# Fitting an antibody to a bacterial acyl carrier protein

One serine distinguishes this site: in acyl carrier proteins, it normally bears the phosphopantetheine arm. The target is a bacterial member of that family, and the binder is an antibody Fv. All structures and binding effects here are computed, not measured.

Target sequence: MSVQHEIRQFIIDNFLMGQDSDDLKDDSSFLEEGVIDSTGVLELVGFLEENYNIKVEDEELIPENLDSIKNICAYIKLKRSN

Starting antibody: VH: QVQLQESGPGLVKPSETLSLTCTVSGGSVSRRNLYWGWIRQPPGKGLEWIGSIDHSGSTYYNPSLKSRVTISVDTSKNQFSLKMNSMTAADTAVYYCAREVEGGYRAFGLSLRLRAKYWGQGTLVTVSS VL: QSALTQPPSVSGAPGQRVAISCTGSSANIGAGMAVHWYQQLPRTAPKLLIYGGSLRASGVPDRFSGSQSGTSASLVITGLQPEDEADYFCQSWDVSLNAAVFGTGTKVTVL

The predicted pose of the binder on its target:
């Protein structure tokens, strides 16, 4: 499965009650759509570190890296190439 | 796409109770991260937040209206409702329902509070004898 | 019940820059509560433009920008266009009231 599909499935299962939504596009903002709650960013980070063998540094906890499926996929690609 | 539609009477007599319902389609009122709100606007005037409710029944009310407002959610019909007692001419307004997000994304270093992205089209409620 | 204060109106010619101020208190903007901005075209529901002080909602053009500092916030429209003629409202949270509070509203006129 693609990284994009795996991220999407994690979001659906953990934050959207298992229901895929037409409103969750790859570029949809999690902040704007209320997808992730106050602790959900940390749950997302745990999933990324475990499944993609990366370390998310504190200064990397920013919307440009984490606020959409598209942003996360780009962030993982960057982290894996380093 | 989530859509919201208000329904209810357009005319209410003074001292009577307003009852409005918002029907949600394309999304669920049971979603844990969302609030469901009512906002009103007197003709030619500004916006006034009335209150909001989440799926668990937890509510926030505008203190100036709290004594006469009840907001409820019906998950089986995917609806939420506004009841406002003791209506007066000052309560004449367009009433909007909205899907609201309450931010608390402290891990992002952001402190976001209640904001409304999806709105119904609004329904005019006139209070007249 | 306190409201956030906005100028009643601002105007500009097409292509110009306009700014709308939003002034609150230590109980809302000054408490670090983010400011959101809404555009309301005639006879329509409000539309979210800016949230979290400076984040653009999806589909909102780059010519709209927001900022906040202290007890105040600002919405800036550059490259003003005729379709920007609308009412604009700021909104924040008031911690002393435990309530959402809207600004008084600003009518933008395109000359």
């Amino acid at each position: 499965m693609s990284v994009q599909h795996e991220i999407r499935q994690f979001i659906i299962d953990n934050f959207l009650m298992g229901q895929d939504s037409d409103d969750l596009k790859d570029d949809s903002s999690f902040l704007e759509e209320g997808v992730i709650d106050s602790t959900g960013v940390l749950e997302l980070v745990g999933f990324l570190e475990e499944n993609y063998n990366i370390k998310v540094e504190d200064e990397e906890l920013i919307p440009e890296n984490l606020d959409s499926i598209k942003n996360i996929c780009a962030y993982i690609k960057l982290k894996r190439s380093n | 796409q989530v859509q919201l539609q208000e329904s209810g009477p357009g005319l209410v007599k003074p001292s009577e109770t307003l009852s409005l319902t918002c029907t949600v389609s394309g999304g669920s009122v049971s979603r844990r991260n969302l609030y469901w709100g009512w906002i009103r606007q007197p003709p030619g005037k500004g916006l006034e937040w009335i209150g909001s409710i989440d799926h668990s029944g937890s509510t926030y009310y505008n203190p100036s209206l709290k004594s006469r407002v009840t907001i409820s959610v019906d998950t089986s019909k995917n609806q939420f409702s506004l009841k406002m007692n003791s209506m007066t001419a000052a309560d004449t307004a367009v009433y909007y329902c909205a899907r609201e997000v309450e931010g608390g994304y402290r891990a992002f270093g952001l402190s976001l509070r209640l904001r409304a992205k999806y709105w119904g089209q609004g329904t005019l409620v006139t209070v007249s004898s | 019940q306190s409201a956030l204060t906005q100028p009643p109106s601002v105007s500009g010619a097409p292509g110009q820059r306009v700014a709308i101020s939003c002034t609150g208190s230590s109980a809302n903007i000054g408490a670090g509560m983010a400011v959101h901005w809404y555009q309301q075209l005639p006879r329509t529901a409000p539309k979210l433009l800016i949230y979290g002080g400076s984040l653009r909602a999806s589909g909102v053009p780059d010519r709209f920008s927001g900022s906040q500092s202290g007890t105040s916030a600002s919405l800036v429209i550059t490259g003003l266009q005729p379709e920007d003629e609308a009412d604009y409202f700021c909104q924040s949270w008031d911690v002393s009231l435990n309530a959402a509070v809207f600004g008084t509203g600003t009518k933008v006129t395109v000359l």

That serine, Ser38, lies near hydrophobic Leu31 and Val41 and acidic Glu32, Glu33 and Asp37. Numbering is sequential along each chain. Antibody residues are marked VH or VL, and unmarked residues are the target's. Each step mutates the parent sequence, the best design so far.

## Step 1: VH Leu34Ile

VH Leu34, in CDR-H1, grazes Glu33 and Gly34. Does isoleucine make a difference?

Predicted binding is essentially unchanged, and the parent stays. Isoleucine grazes only Glu33, suggesting a peripheral position.

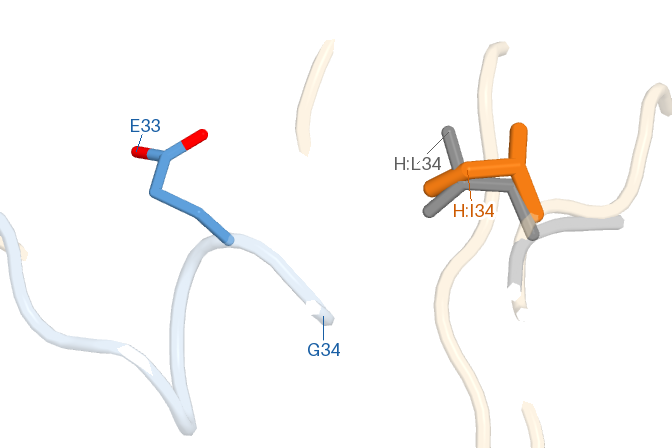
VH Leu34Ile beside Glu33 and Gly34, with the old side chain gray, the new one orange and target residues blue. Here and below, any dashes link polar atoms that lie close in one sampled model; only those that persist from model to model count as bonds in the text.

## Step 2: VH Ser111Thr + VH Lys117Arg

In CDR-H3, VH Ser111 has no steady contact, while VH Lys117 forms salt bridges with Glu32 and Glu33. What do two conservative mutations do?

The modelled interaction gets stronger, making this the parent sequence. The pose shifts: VH Arg117 bridges only Glu32, VH Thr111 stays uninvolved, and VH Ser28 and VH Arg31 engage Asp20. Those added contacts may help, but neither mutation is isolated.

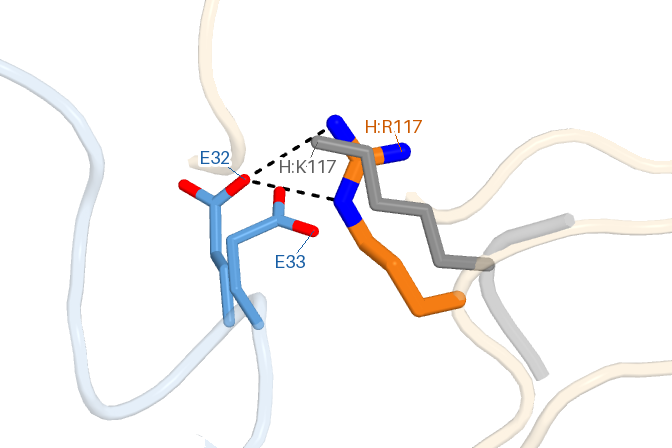
VH Lys117Arg with Glu32 and Glu33.

## Step 3: VH Gly27Arg + VH Tyr105Lys

VH Gly27 brushes Asp20, and VH Tyr105 rests against Val41 and Pro63. How do two positive charges fare?

Predicted binding is far weaker, so both are dropped. In a shifted pose, the arginine lies against Asp20 but the lysine finds no steady partner. Charge probably suits the hydrophobic patch poorly, though either mutation could be responsible.

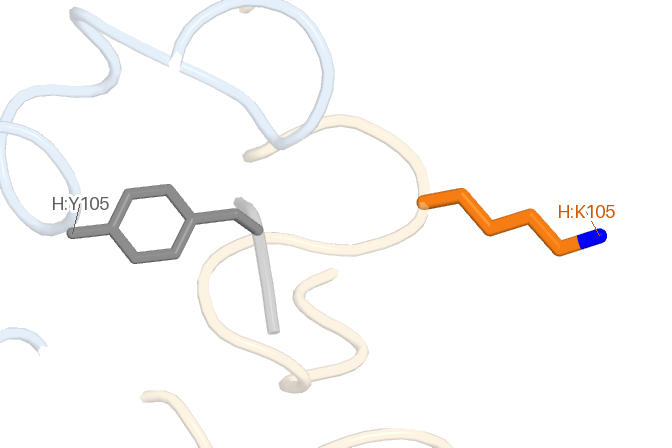
VH Tyr105Lys, with the old binder laid onto the new pose and no target residue near enough to draw.

## Step 4: VH Gly26Ser + VL Tyr51Arg

VH Gly26 skims Asp23. Framework residue VL Tyr51 hydrogen-bonds to Ser29 and packs against Leu31 and Glu32. What happens when both change?

The modelled interaction gets much weaker, and the parent stands. No reliable pose emerges, so contacts cannot explain the result.

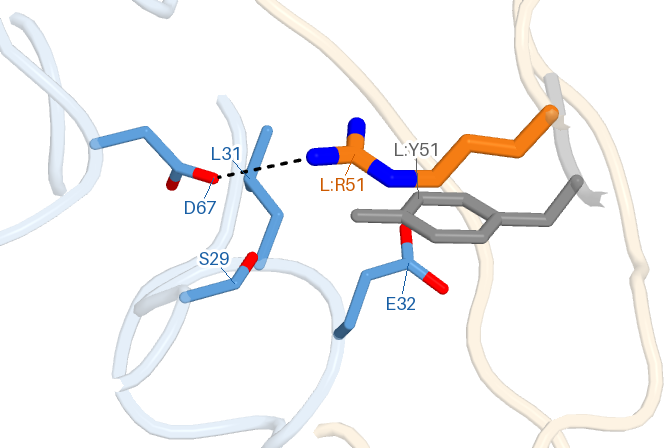
VL Tyr51Arg with Ser29, Leu31, Glu32 and Asp67.

## Step 5: VH Tyr105Asn + VH Tyr118Asn

VH Tyr105 covers Val41 and Pro63, while VH Tyr118 packs and hydrogen-bonds with Glu33. Can asparagines serve here?

The pair is set aside, as predicted binding is weaker. VH Asn105 merely brushes Ser38, and VH Asn118 loses steady contact. Both seem too short to replace the rings.

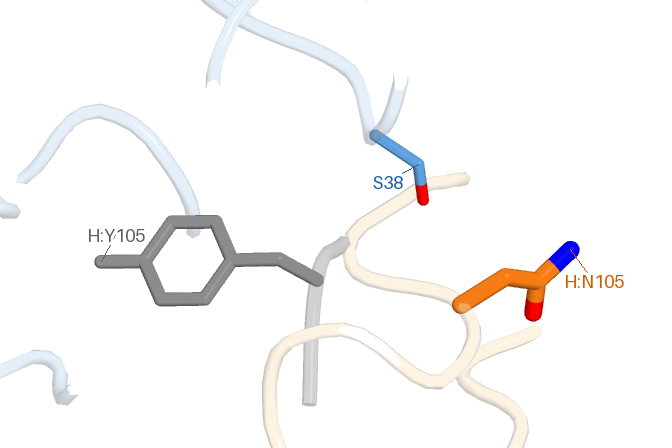
VH Tyr105Asn near Ser38, with the old binder laid onto the new pose.

## Step 6: VL Tyr51Gly

VL Tyr51 meets Ser29, Leu31 and Glu32. What follows from removing its side chain?

Predicted binding is far weaker, and tyrosine stays. Again the pose is uncertain. This mutation acts alone, so the ring probably helps seat the antibody.

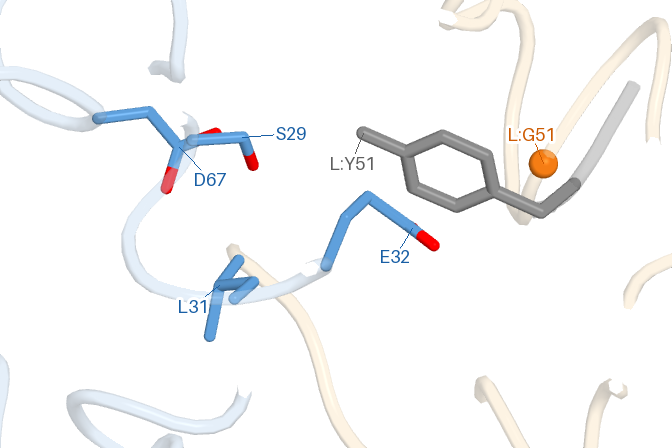
VL Tyr51Gly with Ser29, Leu31, Glu32 and Asp67.

## Step 7: VH Tyr118Asn

VH Tyr118 holds Glu33. What does asparagine do with VH Tyr105 intact?

The modelled interaction gets weaker, leaving the parent in place. The Glu33 contact disappears, as does the hydrogen bond from the VL Ser58 side chain to Glu32. Polarity without reach appears insufficient.

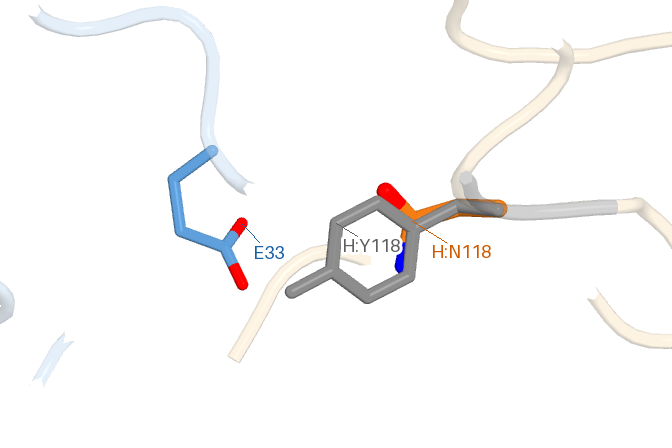
VH Tyr118Asn beside Glu33.

## Step 8: VL Tyr51Gln + VL Ser58Asn

VL Tyr51 lies against Leu31 and Glu32, and VL Ser58 in CDR-L2 hydrogen-bonds twice to Glu32. How do amides compare?

Predicted binding is weaker, and neither is kept. Glutamine only grazes the ring's packing partners. Asparagine keeps the backbone bond to Glu32 and adds one to the Asp27 backbone. Lost aromatic packing would fit every VL Tyr51 replacement.

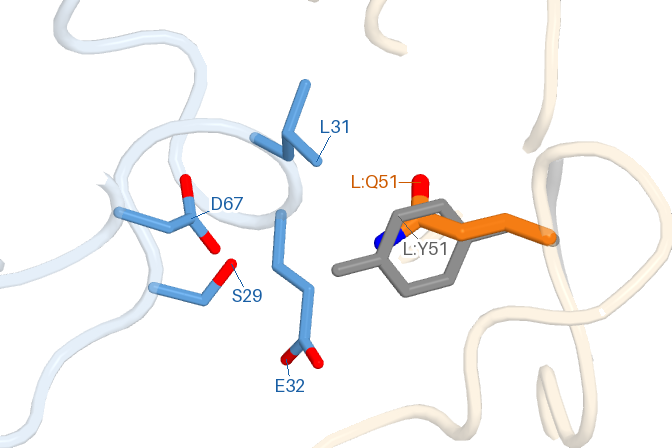
VL Tyr51Gln with Ser29, Leu31, Glu32 and Asp67.

## Step 9: VH Asn33Ser + VH Gly104Asn

VH Asn33 lightly touches Gly34, Val35 and Asp37, and the VH Gly104 backbone hydrogen-bonds to Ser38. What if one shrinks and the other grows?

Predicted binding is stronger, and both enter the parent sequence. VH Ser33 hydrogen-bonds to the side chain and backbone of Asp37, which also gains a salt bridge from VH Arg32. VH Asn104 makes only glancing contacts. Engaging Asp37 may explain the gain, although the mutations come together.

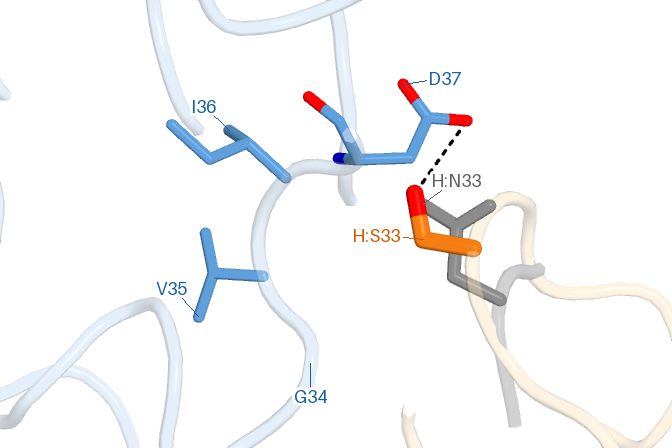
VH Asn33Ser with Gly34, Val35, Ile36 and Asp37.

## Step 10: VH Ser28Arg + VH Arg115Tyr

VH Ser28 now grazes Met17, and VH Arg115 hydrogen-bonds to the Leu31 backbone. What comes of this pair?

The modelled interaction gets weaker, so the parent holds. Tyrosine preserves the bond, arginine brushes Gln19, and VH Arg31 leaves Met17. These small changes offer no clear explanation.

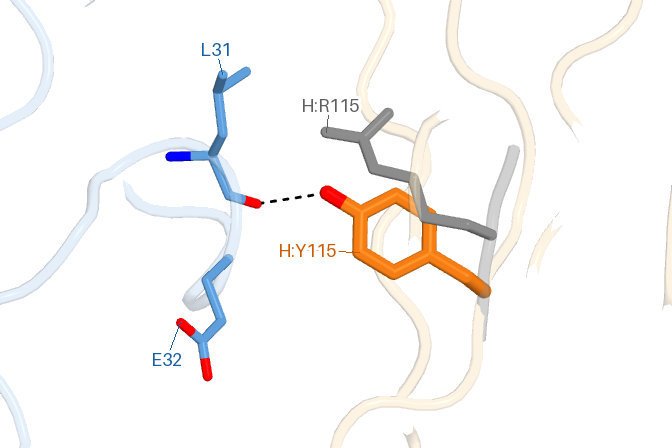
VH Arg115Tyr with Leu31 and Glu32.

## Step 11: VH Arg115Met

Methionine cannot donate the hydrogen bond that VH Arg115 gives the Leu31 backbone. How does the exchange play out?

Predicted binding is stronger, and the mutant becomes the parent sequence. Methionine packs against Glu32 and the pose shifts, with VH Tyr105 bonding to the Ile36 backbone and VH Ala107 meeting Val41. A flexible, uncharged side chain may let CDR-H3 settle more closely.

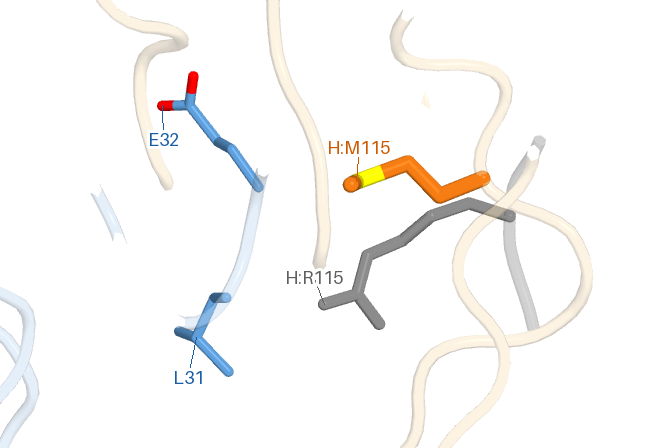
VH Arg115Met with Leu31 and Glu32.

## Step 12: VH Ala107Gln + VL Ser58Thr

VH Ala107 sits against Val41 and Leu42, while VL Ser58 bonds to Glu32. What does extra bulk bring?

The modelled interaction gets much weaker, and both are discarded. Threonine keeps the Glu32 bonds, but glutamine turns to Leu61 and the Asp58 backbone, and VH Phe108 loses Val41. A large polar residue plausibly disturbs this hydrophobic fit, though it is not tested alone.

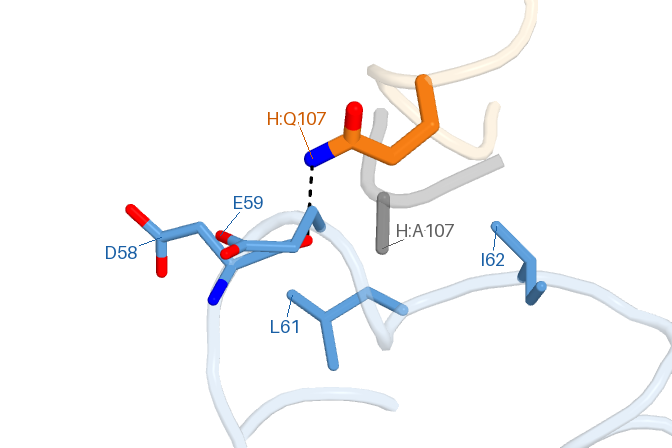
VH Ala107Gln with Asp58, Glu59, Leu61 and Ile62, the old binder laid onto the new pose.

## Step 13: VH Ser30Leu + VH Val101Ile

VH Ser30 skims Gln19, and VH Val101 rests on Gly34. Do larger aliphatic residues matter?

Predicted binding holds about level, so the parent remains. Leucine still skims Gln19, while isoleucine packs against Glu32 instead, apparently an even trade.

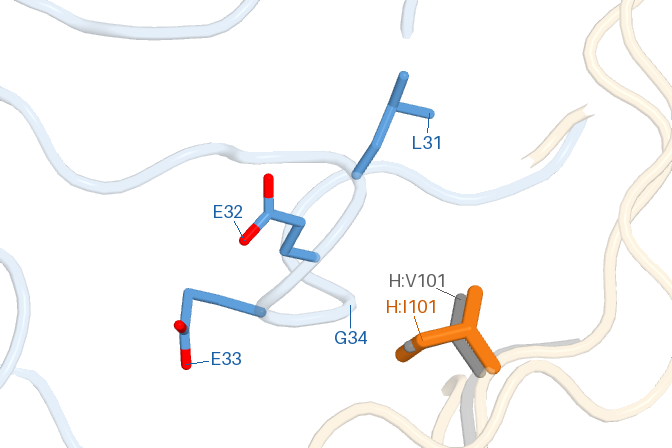
VH Val101Ile with Leu31, Glu32, Glu33 and Gly34.

## Step 14: VH Tyr105Met + VH Phe108Met

VH Tyr105 contacts Leu31, Ile36 and Asp37. VH Phe108 nestles among Leu31, Val41, Leu61, Ile62, Pro63 and Leu66. Can methionines stand in?

Predicted binding is far weaker, and the rings stay. The pose shifts, leaving VH Met105 on Leu31 alone and VH Met108 without steady contact. The patch seems to need aromatic shape as well as hydrophobicity, though the two effects cannot be separated.

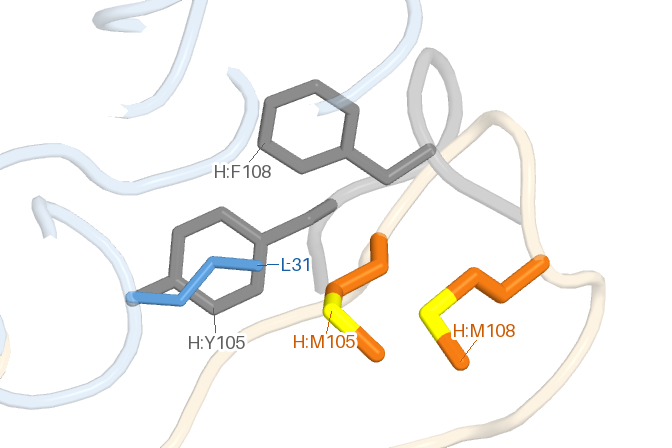
VH Tyr105Met + VH Phe108Met with Leu31, the old binder laid onto the new pose.

## Step 15: VH Ser28Tyr + VH Val101Met

The VH Ser28 backbone now bonds to Asp20, and VH Val101 touches Gly34. What do larger side chains do here?

The modelled interaction gets much weaker, and the parent is retained. Tyrosine loses the Asp20 bond and only brushes Gln19, while methionine packs against Leu31 and Gly34. These contacts leave the size of the drop unexplained.

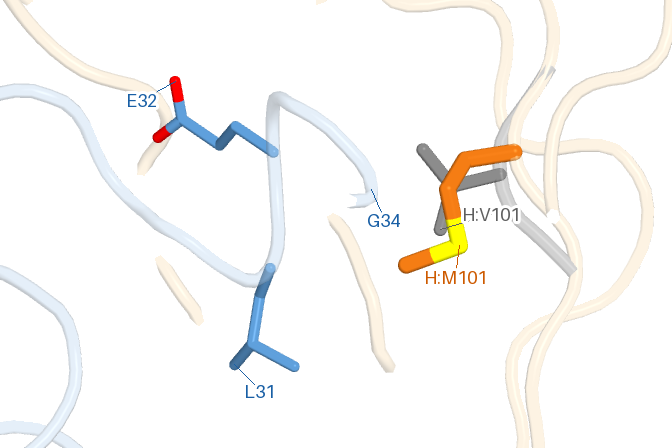
VH Val101Met with Leu31, Glu32 and Gly34.

## What this target wants

The best design, from step 11, carries VH Asn33Ser + Gly104Asn + Ser111Thr + Arg115Met + Lys117Arg. Its modelled interface is confident, and predicted binding is far stronger than at the start.

Final antibody: VH: QVQLQESGPGLVKPSETLSLTCTVSGGSVSRRSLYWGWIRQPPGKGLEWIGSIDHSGSTYYNPSLKSRVTISVDTSKNQFSLKMNSMTAADTAVYYCAREVEGNYRAFGLTLRLMARYWGQGTLVTVSS VL: QSALTQPPSVSGAPGQRVAISCTGSSANIGAGMAVHWYQQLPRTAPKLLIYGGSLRASGVPDRFSGSQSGTSASLVITGLQPEDEADYFCQSWDVSLNAAVFGTGTKVTVL

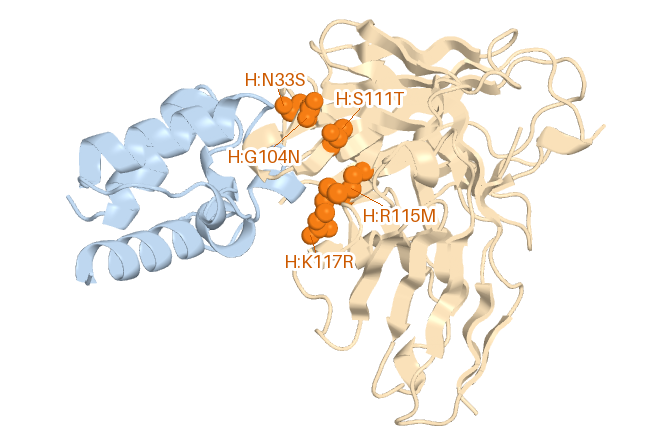
The final complex, with the target pale blue, the binder pale orange and mutated side chains as orange spheres.

The predictions favor aromatic VH Tyr105 and VH Phe108, with small VH Ala107, across the hydrophobic surface around Leu31 and Val41. VL Tyr51 and flexible VH Met115 supply packing around Glu32.

At the acidic residues, they favor positive charges and hydrogen-bond donors: VH Arg117 and VL Ser58 for Glu32, VH Arg99 and VH Tyr118 for Glu33, VH Arg31 for Asp20, and VH Arg32 for Asp37.

They argue against replacing the contacting aromatic rings, most clearly VL Tyr51 and VH Tyr118. On evidence from paired mutations only, they also disfavor bulk at VH positions 28 and 107.